# Editing a nanobody against a type I restriction modification specificity protein

The target was a type I restriction modification DNA specificity domain-containing protein from a Sphingobacteriaceae bacterium.

Target sequence, possibly a single domain: MLKNKIKTHKIGNKYNQPHFFILNRGRNSGKPSPDWYSNSFVFLADSDDECWHYYYLCQALWQGKYFHQLLIGSVIEFIRIDEFAMALHHANITISQNRADYEEMVGYFKQLDEHQAKLNKQIKLIHQVRQSMVYKMLHK

Starting nanobody, numbered sequentially along the chain: QVQLVESGGGLVQPGGRLRLSCAASGFTFSKSGMQWYRQSPGTERELVAAIRAADGSTDYGDSVKGRFTISRDNAKTTVYLEMNSLKPEDTATYYCSATAYFRMYWGRGTQVTVSS

The predicted pose of the binder on its target:
Amino acid sequence: MLKNKIKTHKIGNKYNQPHFFILNRGRNSGKPSPDWYSNSFVFLADSDDECWHYYYLCQALWQGKYFHQLLIGSVIEFIRIDEFAMALHHANITISQNRADYEEMVGYFKQLDEHQAKLNKQIKLIHQVRQSMVYKMLHK
Amino acid sequence: QVQLVESGGGLVQPGGRLRLSCAASGFTFSKSGMQWYRQSPGTERELVAAIRAADGSTDYGDSVKGRFTISRDNAKTTVYLEMNSLKPEDTATYYCSATAYFRMYWGRGTQVTVSS
């Protein structure tokens, strides 16, 4: 069971195990990261391979909006640690039974990540162009 | 191989300023969270400041909020700690820390002494 591997992260905690963090407040709850969040769980792995496995699984679930069904709260949404741990555990059982389909999906997600990065760069350039045009207009 | 090298420590009077630097190598700096910890003899290391790789957000220990500022320069692969309004209680060995490859790494530390 993953319950013993997922704990609430407190700022300043030090970990000797392989680990990653999971945002637990806001609309993006469930998003994993190798560095900490101020509002996060920590996943403590027994090995590097286990850490990478669950990190990528959590990332895939978050990119697919899977954790949205677990969001609670009306002003600031959050996920309860026990609900998160159970959802991740259940997903891991399911992907273990469907490994080839899961690996294919992850491959497509990598391609989508690359495309999304290019689109984000274009959005940033549009913002920069607008900013430059306004500056030039106002300093004629 | 992860390497973290702190510099900028020294002796300073109360109310003084210091800037610590931590040169990092052996990992993808721009994707790693960076932290400063400190330790006085007989105590455990305590968090001073942290800066996230993803969005550059920061957090601070309660005793240094408003006085210390962490920043990072991804081009120089360096993290900084700007220390203002220093107090004798800030005397400690300051350690740079990085989270890389899902593990924490530590530098050797630099001594800061705040004394008349």

Every structure and every gain, loss or lack of change described here was computed, not measured.

## R52V

The R52V variant was predicted to bind worse than the starting design, which served as the first template. In the binder's CDR2, R52 had lain against the target loop residues D35, W36 and Y37 and formed a hydrogen bond with the W36 backbone. Valine reached only D35. A short, branched side chain probably could not span this aromatic surface, and it had no polar group to offer the backbone. The template kept R52.

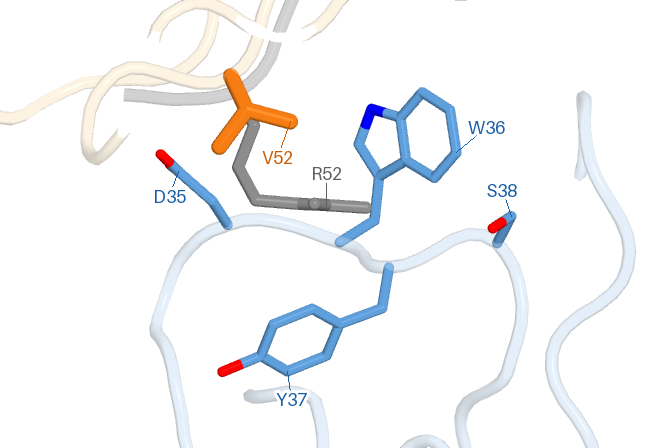
R52V beside target D35, W36 and Y37, with the old side chain in gray, the new one in orange and target residues in blue. Dashes in these pictures mark polar contacts in a single prediction; the discussion ignores those that don't recur across predictions.

## M104D

M104D left predicted binding about the same. This CDR3 methionine had rested against target K14. Aspartate kept that contact, added a salt bridge to the lysine, and hydrogen-bonded to the target's H19 and Y15 backbone. Binder Q35 and S97 also gained hydrogen bonds to K14, while the backbone of binder R45 lost its own. The cost of stripping water from charged groups may have offset the new bonds. The edit was not retained.

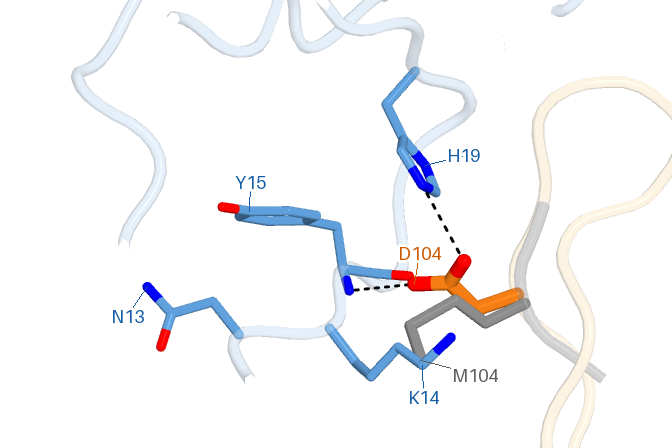
M104D with target K14, Y15 and H19.

## G33Y/R52G/T58A

The predicted effect of G33Y/R52G/T58A was strongly negative, and the variant could not be placed reliably on the target. In the template, CDR1 residue G33 had grazed target D35, and CDR2 residue T58 had made no lasting contact. Glycine at 52 removed the side chain that covered the target's D35–Y37 loop, while tyrosine at 33 may have crowded that loop. The contributions could not be separated, and the template stood.

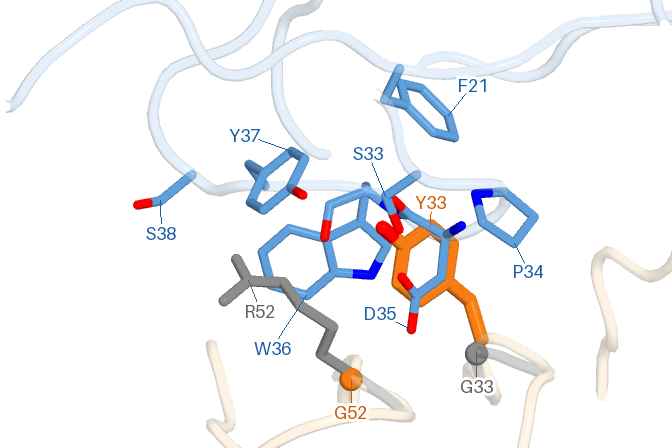
R52G and G33Y laid onto the template's pose, near target P34, D35, W36 and Y37.

## I51V

With I51V, the predicted effect was essentially neutral. Both isoleucine and valine at this CDR2 position only brushed target W36, so removing one carbon changed little at the interface. I51 remained in the template.

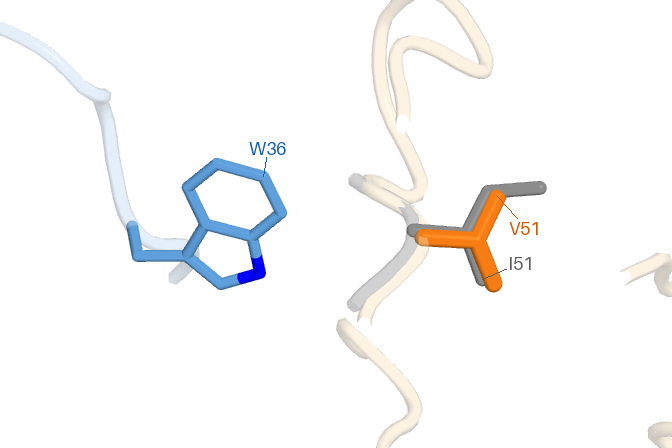
I51V next to target W36.

## A50M/R52F

A50M/R52F was predicted to impair binding severely, leaving no dependable model of the complex. The small CDR2 residue A50 had sat directly against target W36, where methionine may have lacked room. Phenylalanine at 52 might seem suited to an aromatic patch, but it could not supply arginine's hydrogen bond or positive charge. Either edit could have been responsible, and neither was kept.

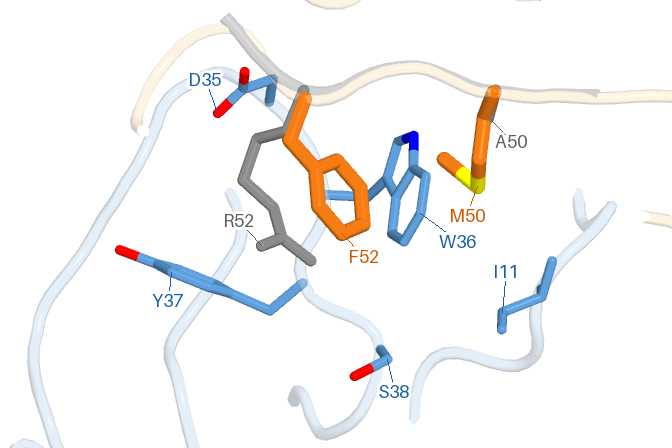
A50M and R52F superimposed on the template's pose, with target I11, D35, W36 and Y37.

## Q35Y/A53K/M104Q

The Q35Y/A53K/M104Q variant was predicted to bind far more weakly, and its position on the target was uncertain. Binder Q35, in CDR1, had lightly touched target W36; the backbone of CDR2 residue A53 had hydrogen-bonded to target D35; and M104 had contacted target K14. The larger residues at 35 and 53 may have disturbed the fit around the target loop, but no edit was tested alone. The template was unchanged.

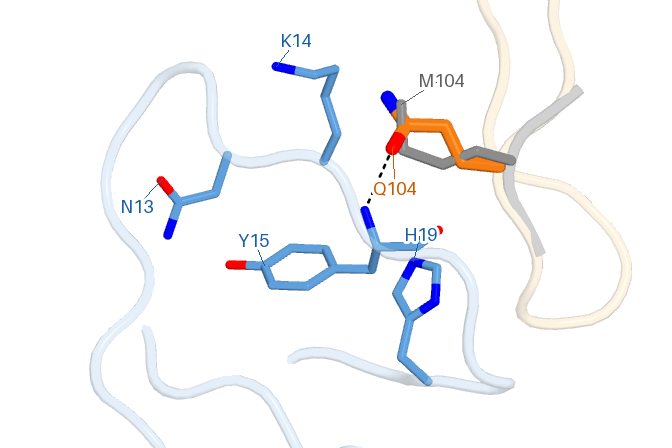
M104Q near target K14, Y15 and H19.

## G33S/R52Q/M104R

G33S/R52Q/M104R also had a large negative predicted effect, with no convincing bound arrangement. Serine added a side chain near target D35, glutamine shortened and neutralized binder position 52, and arginine at 104 put a positive charge where methionine had met target K14. Charge repulsion and lost loop contacts were both plausible causes. All three edits were discarded.

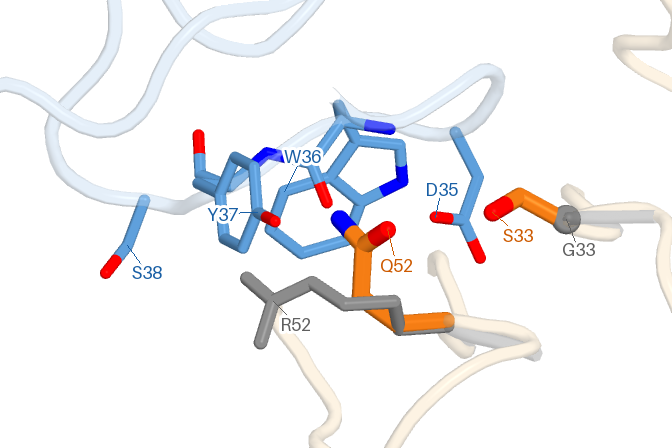
R52Q and G33S overlaid on the template's pose beside target D35, W36 and Y37.

## R52N/D59S/R103Q

Predicted binding was much worse for R52N/D59S/R103Q, whose docking remained unresolved. Besides shortening R52, this variant trimmed CDR2 residue D59, which had contacted target I11 and W36. It also neutralized CDR3 residue R103, which had lain against target P18 and formed a salt bridge with D48 on a target helix. Weakening several contact sites together probably explained the loss, and the template was retained.

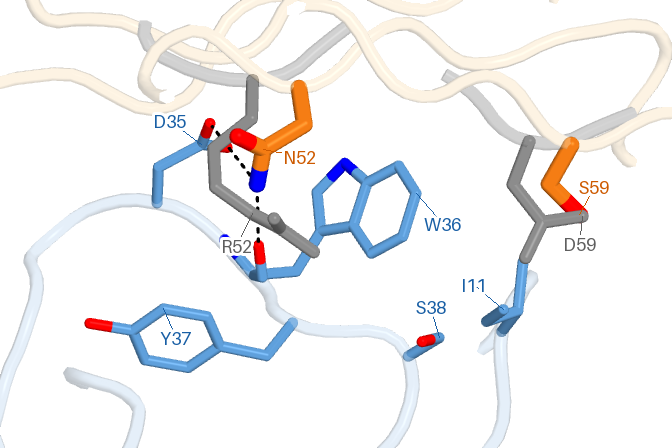
R52N and D59S with target I11, D35, W36 and Y37.

## R52E/F102Y

R52E/F102Y was predicted to impair binding greatly and yielded no trustworthy complex. Glutamate at 52 put a negative charge near the acidic target D35. In CDR3, F102 had occupied a largely hydrophobic pocket lined by target H19, F20, P34, C51, W52 and Y55, with its backbone hydrogen-bonded to H19. Tyrosine's extra hydroxyl may have fitted poorly there, although the charge reversal could also have accounted for the result. Neither edit was adopted.

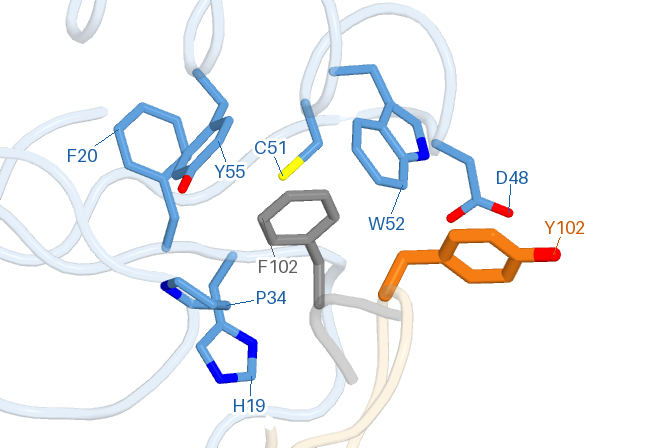
F102Y placed on the template's pose among target H19, F20, P34, C51, W52 and Y55.

## R52M/T99I

The R52M/T99I variant was predicted to bind more weakly. Methionine preserved contact with target W36 and Y37 but lost D35 and the hydrogen bond to the W36 backbone. In CDR3, T99 had only skimmed target H19 and P34, whereas isoleucine packed against target F21. Together with R52V, this suggested that nonpolar contact replaced only part of arginine's role, though the effect of T99I itself was unknown. The template stayed as it was.

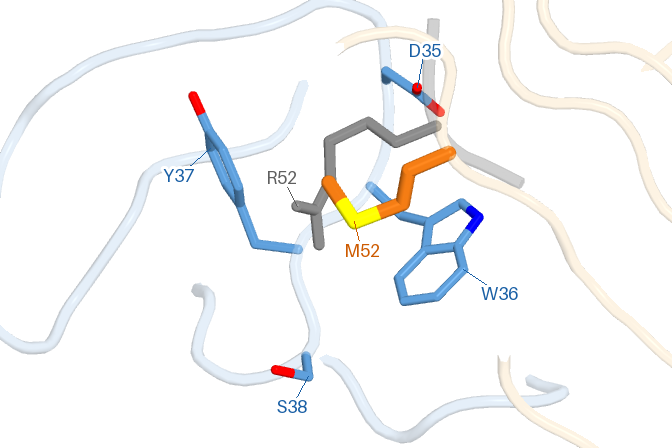
R52M alongside target D35, W36 and Y37.

## R103Y

R103Y alone was predicted to bind far worse. Tyrosine still contacted target P18 and both touched and hydrogen-bonded to target D48, while binder F102 gained contact with P18. The salt bridge, however, was gone. The large loss suggested that a neutral hydrogen bond was a poor substitute for a positive charge beside D48, so R103 was kept.

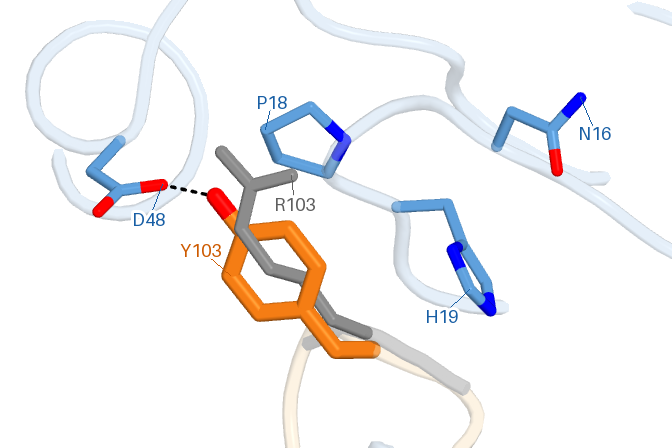
R103Y with target P18 and D48.

## G33K/A53E/R103H

For G33K/A53E/R103H, the predicted effect was negative. K33 packed against target D35, but E53 lost the backbone hydrogen bond to that aspartate and brought a like charge close to it. H103 retained target P18 and exchanged the D48 salt bridge for a hydrogen bond.

The binder also shifted. It gained salt bridges from E44 to target K10 and from R52 to target D35, plus a hydrogen bond from Q35 to target W36. Its framework residues Y37 and R45 lost their hold on target G12 and K14. The new interactions apparently did not compensate, and the variant was set aside.

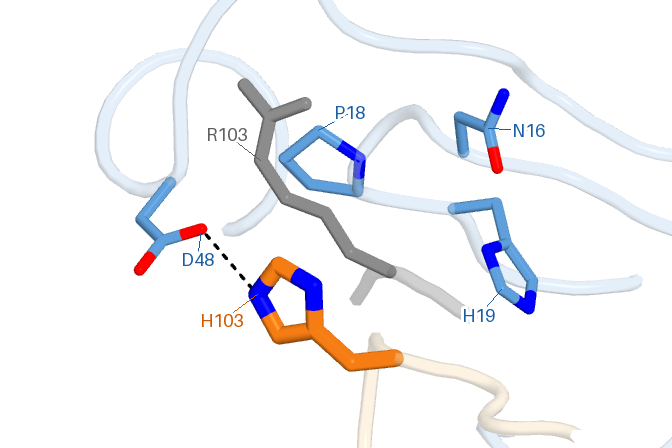
R103H close to target P18 and D48.

## A53R/R103I

A53R/R103I was predicted to bind much more weakly, with no reliable placement on the target. Arginine at 53 offered a charge complementary to target D35, but the template had bonded there through its backbone, and the bulk may have been unhelpful. Isoleucine at 103 could not pair with target D48, a likely liability given R103Y. The template did not change.

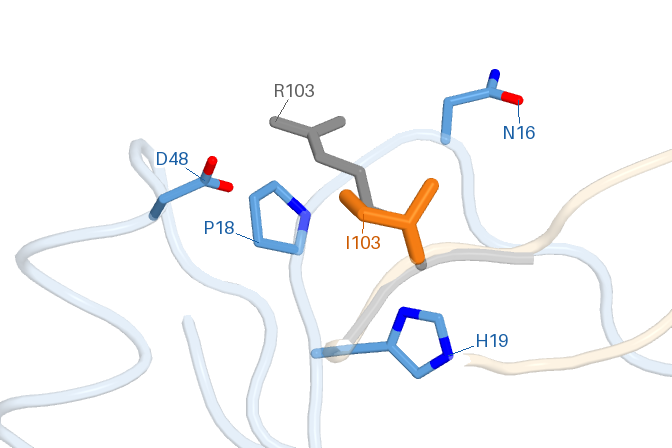
R103I in the vicinity of target P18 and D48.

## K31Y/F102Y

The predicted effect of K31Y/F102Y was strongly negative, and no well-defined complex emerged. Because CDR1 residue K31 had made no persistent target contact, suspicion fell mainly on the hydroxyl added in the pocket around binder position 102. This agreed with R52E/F102Y, although neither variant isolated the edit. Both changes were dropped.

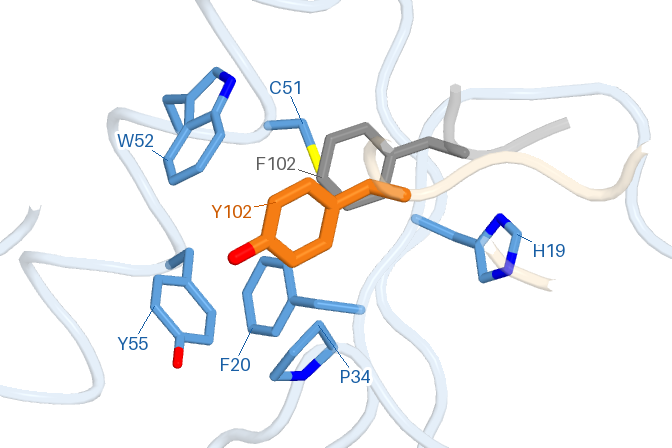
F102Y with target H19, P34, C51, W52 and Y55.

## S32A/A53G/F102L

S32A/A53G/F102L was predicted to improve binding. In CDR1, A32 came into slight contact with target D35, where serine had made none that lasted. G53 preserved the backbone hydrogen bond to D35. L102 kept its backbone pairing with target H19 and its packing against target P34, C51, W52 and Y55, but gave up the other contacts with H19 and F20.

Fewer contacts did not obviously explain a gain. Leucine may have fitted the pocket more comfortably, or glycine may have eased the CDR2 turn. The three edits together entered the new template.

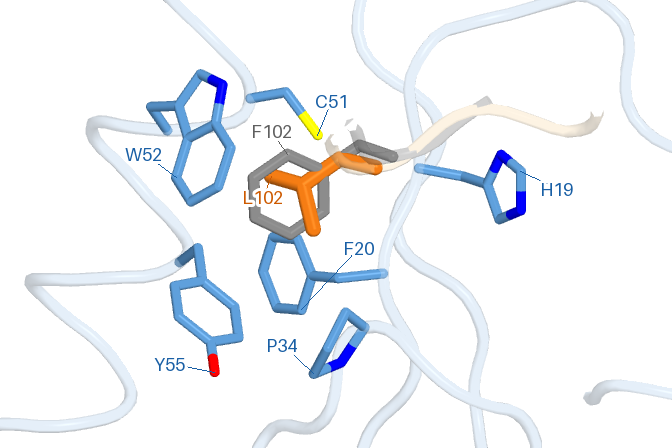
F102L among target H19, F20, P34, C51, W52 and Y55.

## T99L

Added to that template, T99L was predicted to bind more tightly. Threonine had made only glancing contact with target H19 and P34, whereas leucine packed against target F21, D35 and W36. The longer, nonpolar side chain probably filled space beside the two aromatic residues. Isoleucine had also reached F21, but in a variant lacking R52, so the two could not be compared directly. T99L was carried forward.

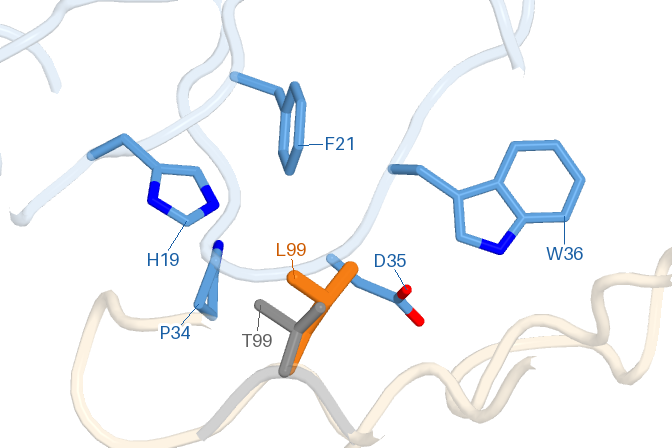
T99L with target F21, D35 and W36.

## I51M/S57V

I51M/S57V had a positive predicted effect. Both CDR2 positions lay at the fringe of target W36 before and after the change, while binder D59 regained packing against that tryptophan. A subtle adjustment of CDR2 was possible, but the contacts gave no firm explanation and neither edit was isolated. Both were kept.

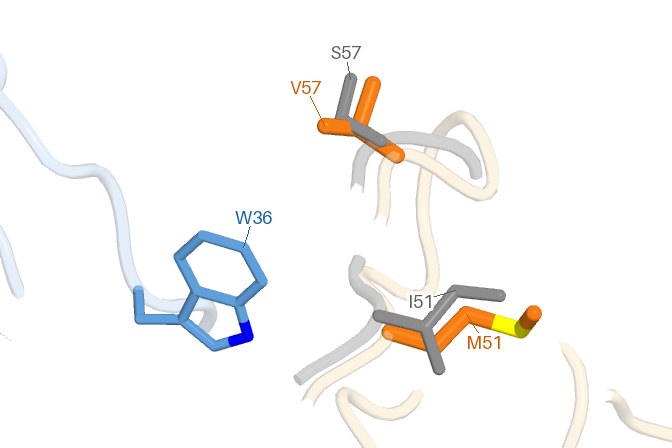
I51M and S57V near target W36.

## The final design and the target's preferences

The best design combined S32A/I51M/A53G/S57V/T99L/F102L. It was predicted to bind far better than the starting nanobody, with a confidently modelled interface.

Final sequence: QVQLVESGGGLVQPGGRLRLSCAASGFTFSKAGMQWYRQSPGTERELVAAMRGADGVTDYGDSVKGRFTISRDNAKTTVYLEMNSLKPEDTATYYCSALAYLRMYWGRGTQVTVSS

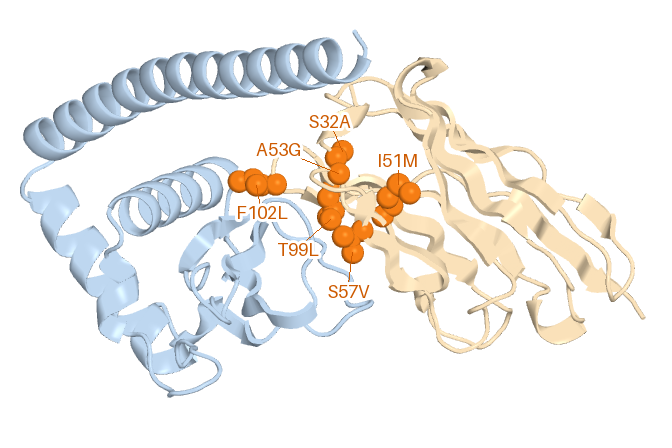
The final complex, with the target in pale blue, the binder in pale orange and the side chains that differ from the start as orange spheres.

At the target's D35–Y37 loop, the predictions favored a long, positively charged arginine at binder position 52. Every variant that replaced it fared worse, although only R52V did so in isolation. Leucine at 99 added useful nonpolar packing, and A50 and D59 also contacted target W36. Glycines at 33 and 53 bonded to target D35 through their backbones, and variants enlarging 33, 50 or 53, always alongside other edits, did poorly.

In CDR3, the predictions favored a hydrophobic residue such as leucine at 102, seated against target P34, C51, W52 and Y55 and paired through its backbone with H19. They also favored arginine at 103, opposite target D48. On the target's I11–K14 stretch, binder Y37, R45, L47, M104 and W106 completed the interface, and an added salt bridge from position 104 brought no clear benefit.

The predictions therefore argued against replacing either R52 or R103 and, less certainly, against tyrosine at 102 or extra bulk or negative charge beside target D35. They favored nonpolar side chains that fitted the available space while preserving both arginines and the backbone hydrogen bonds to target D35 and H19.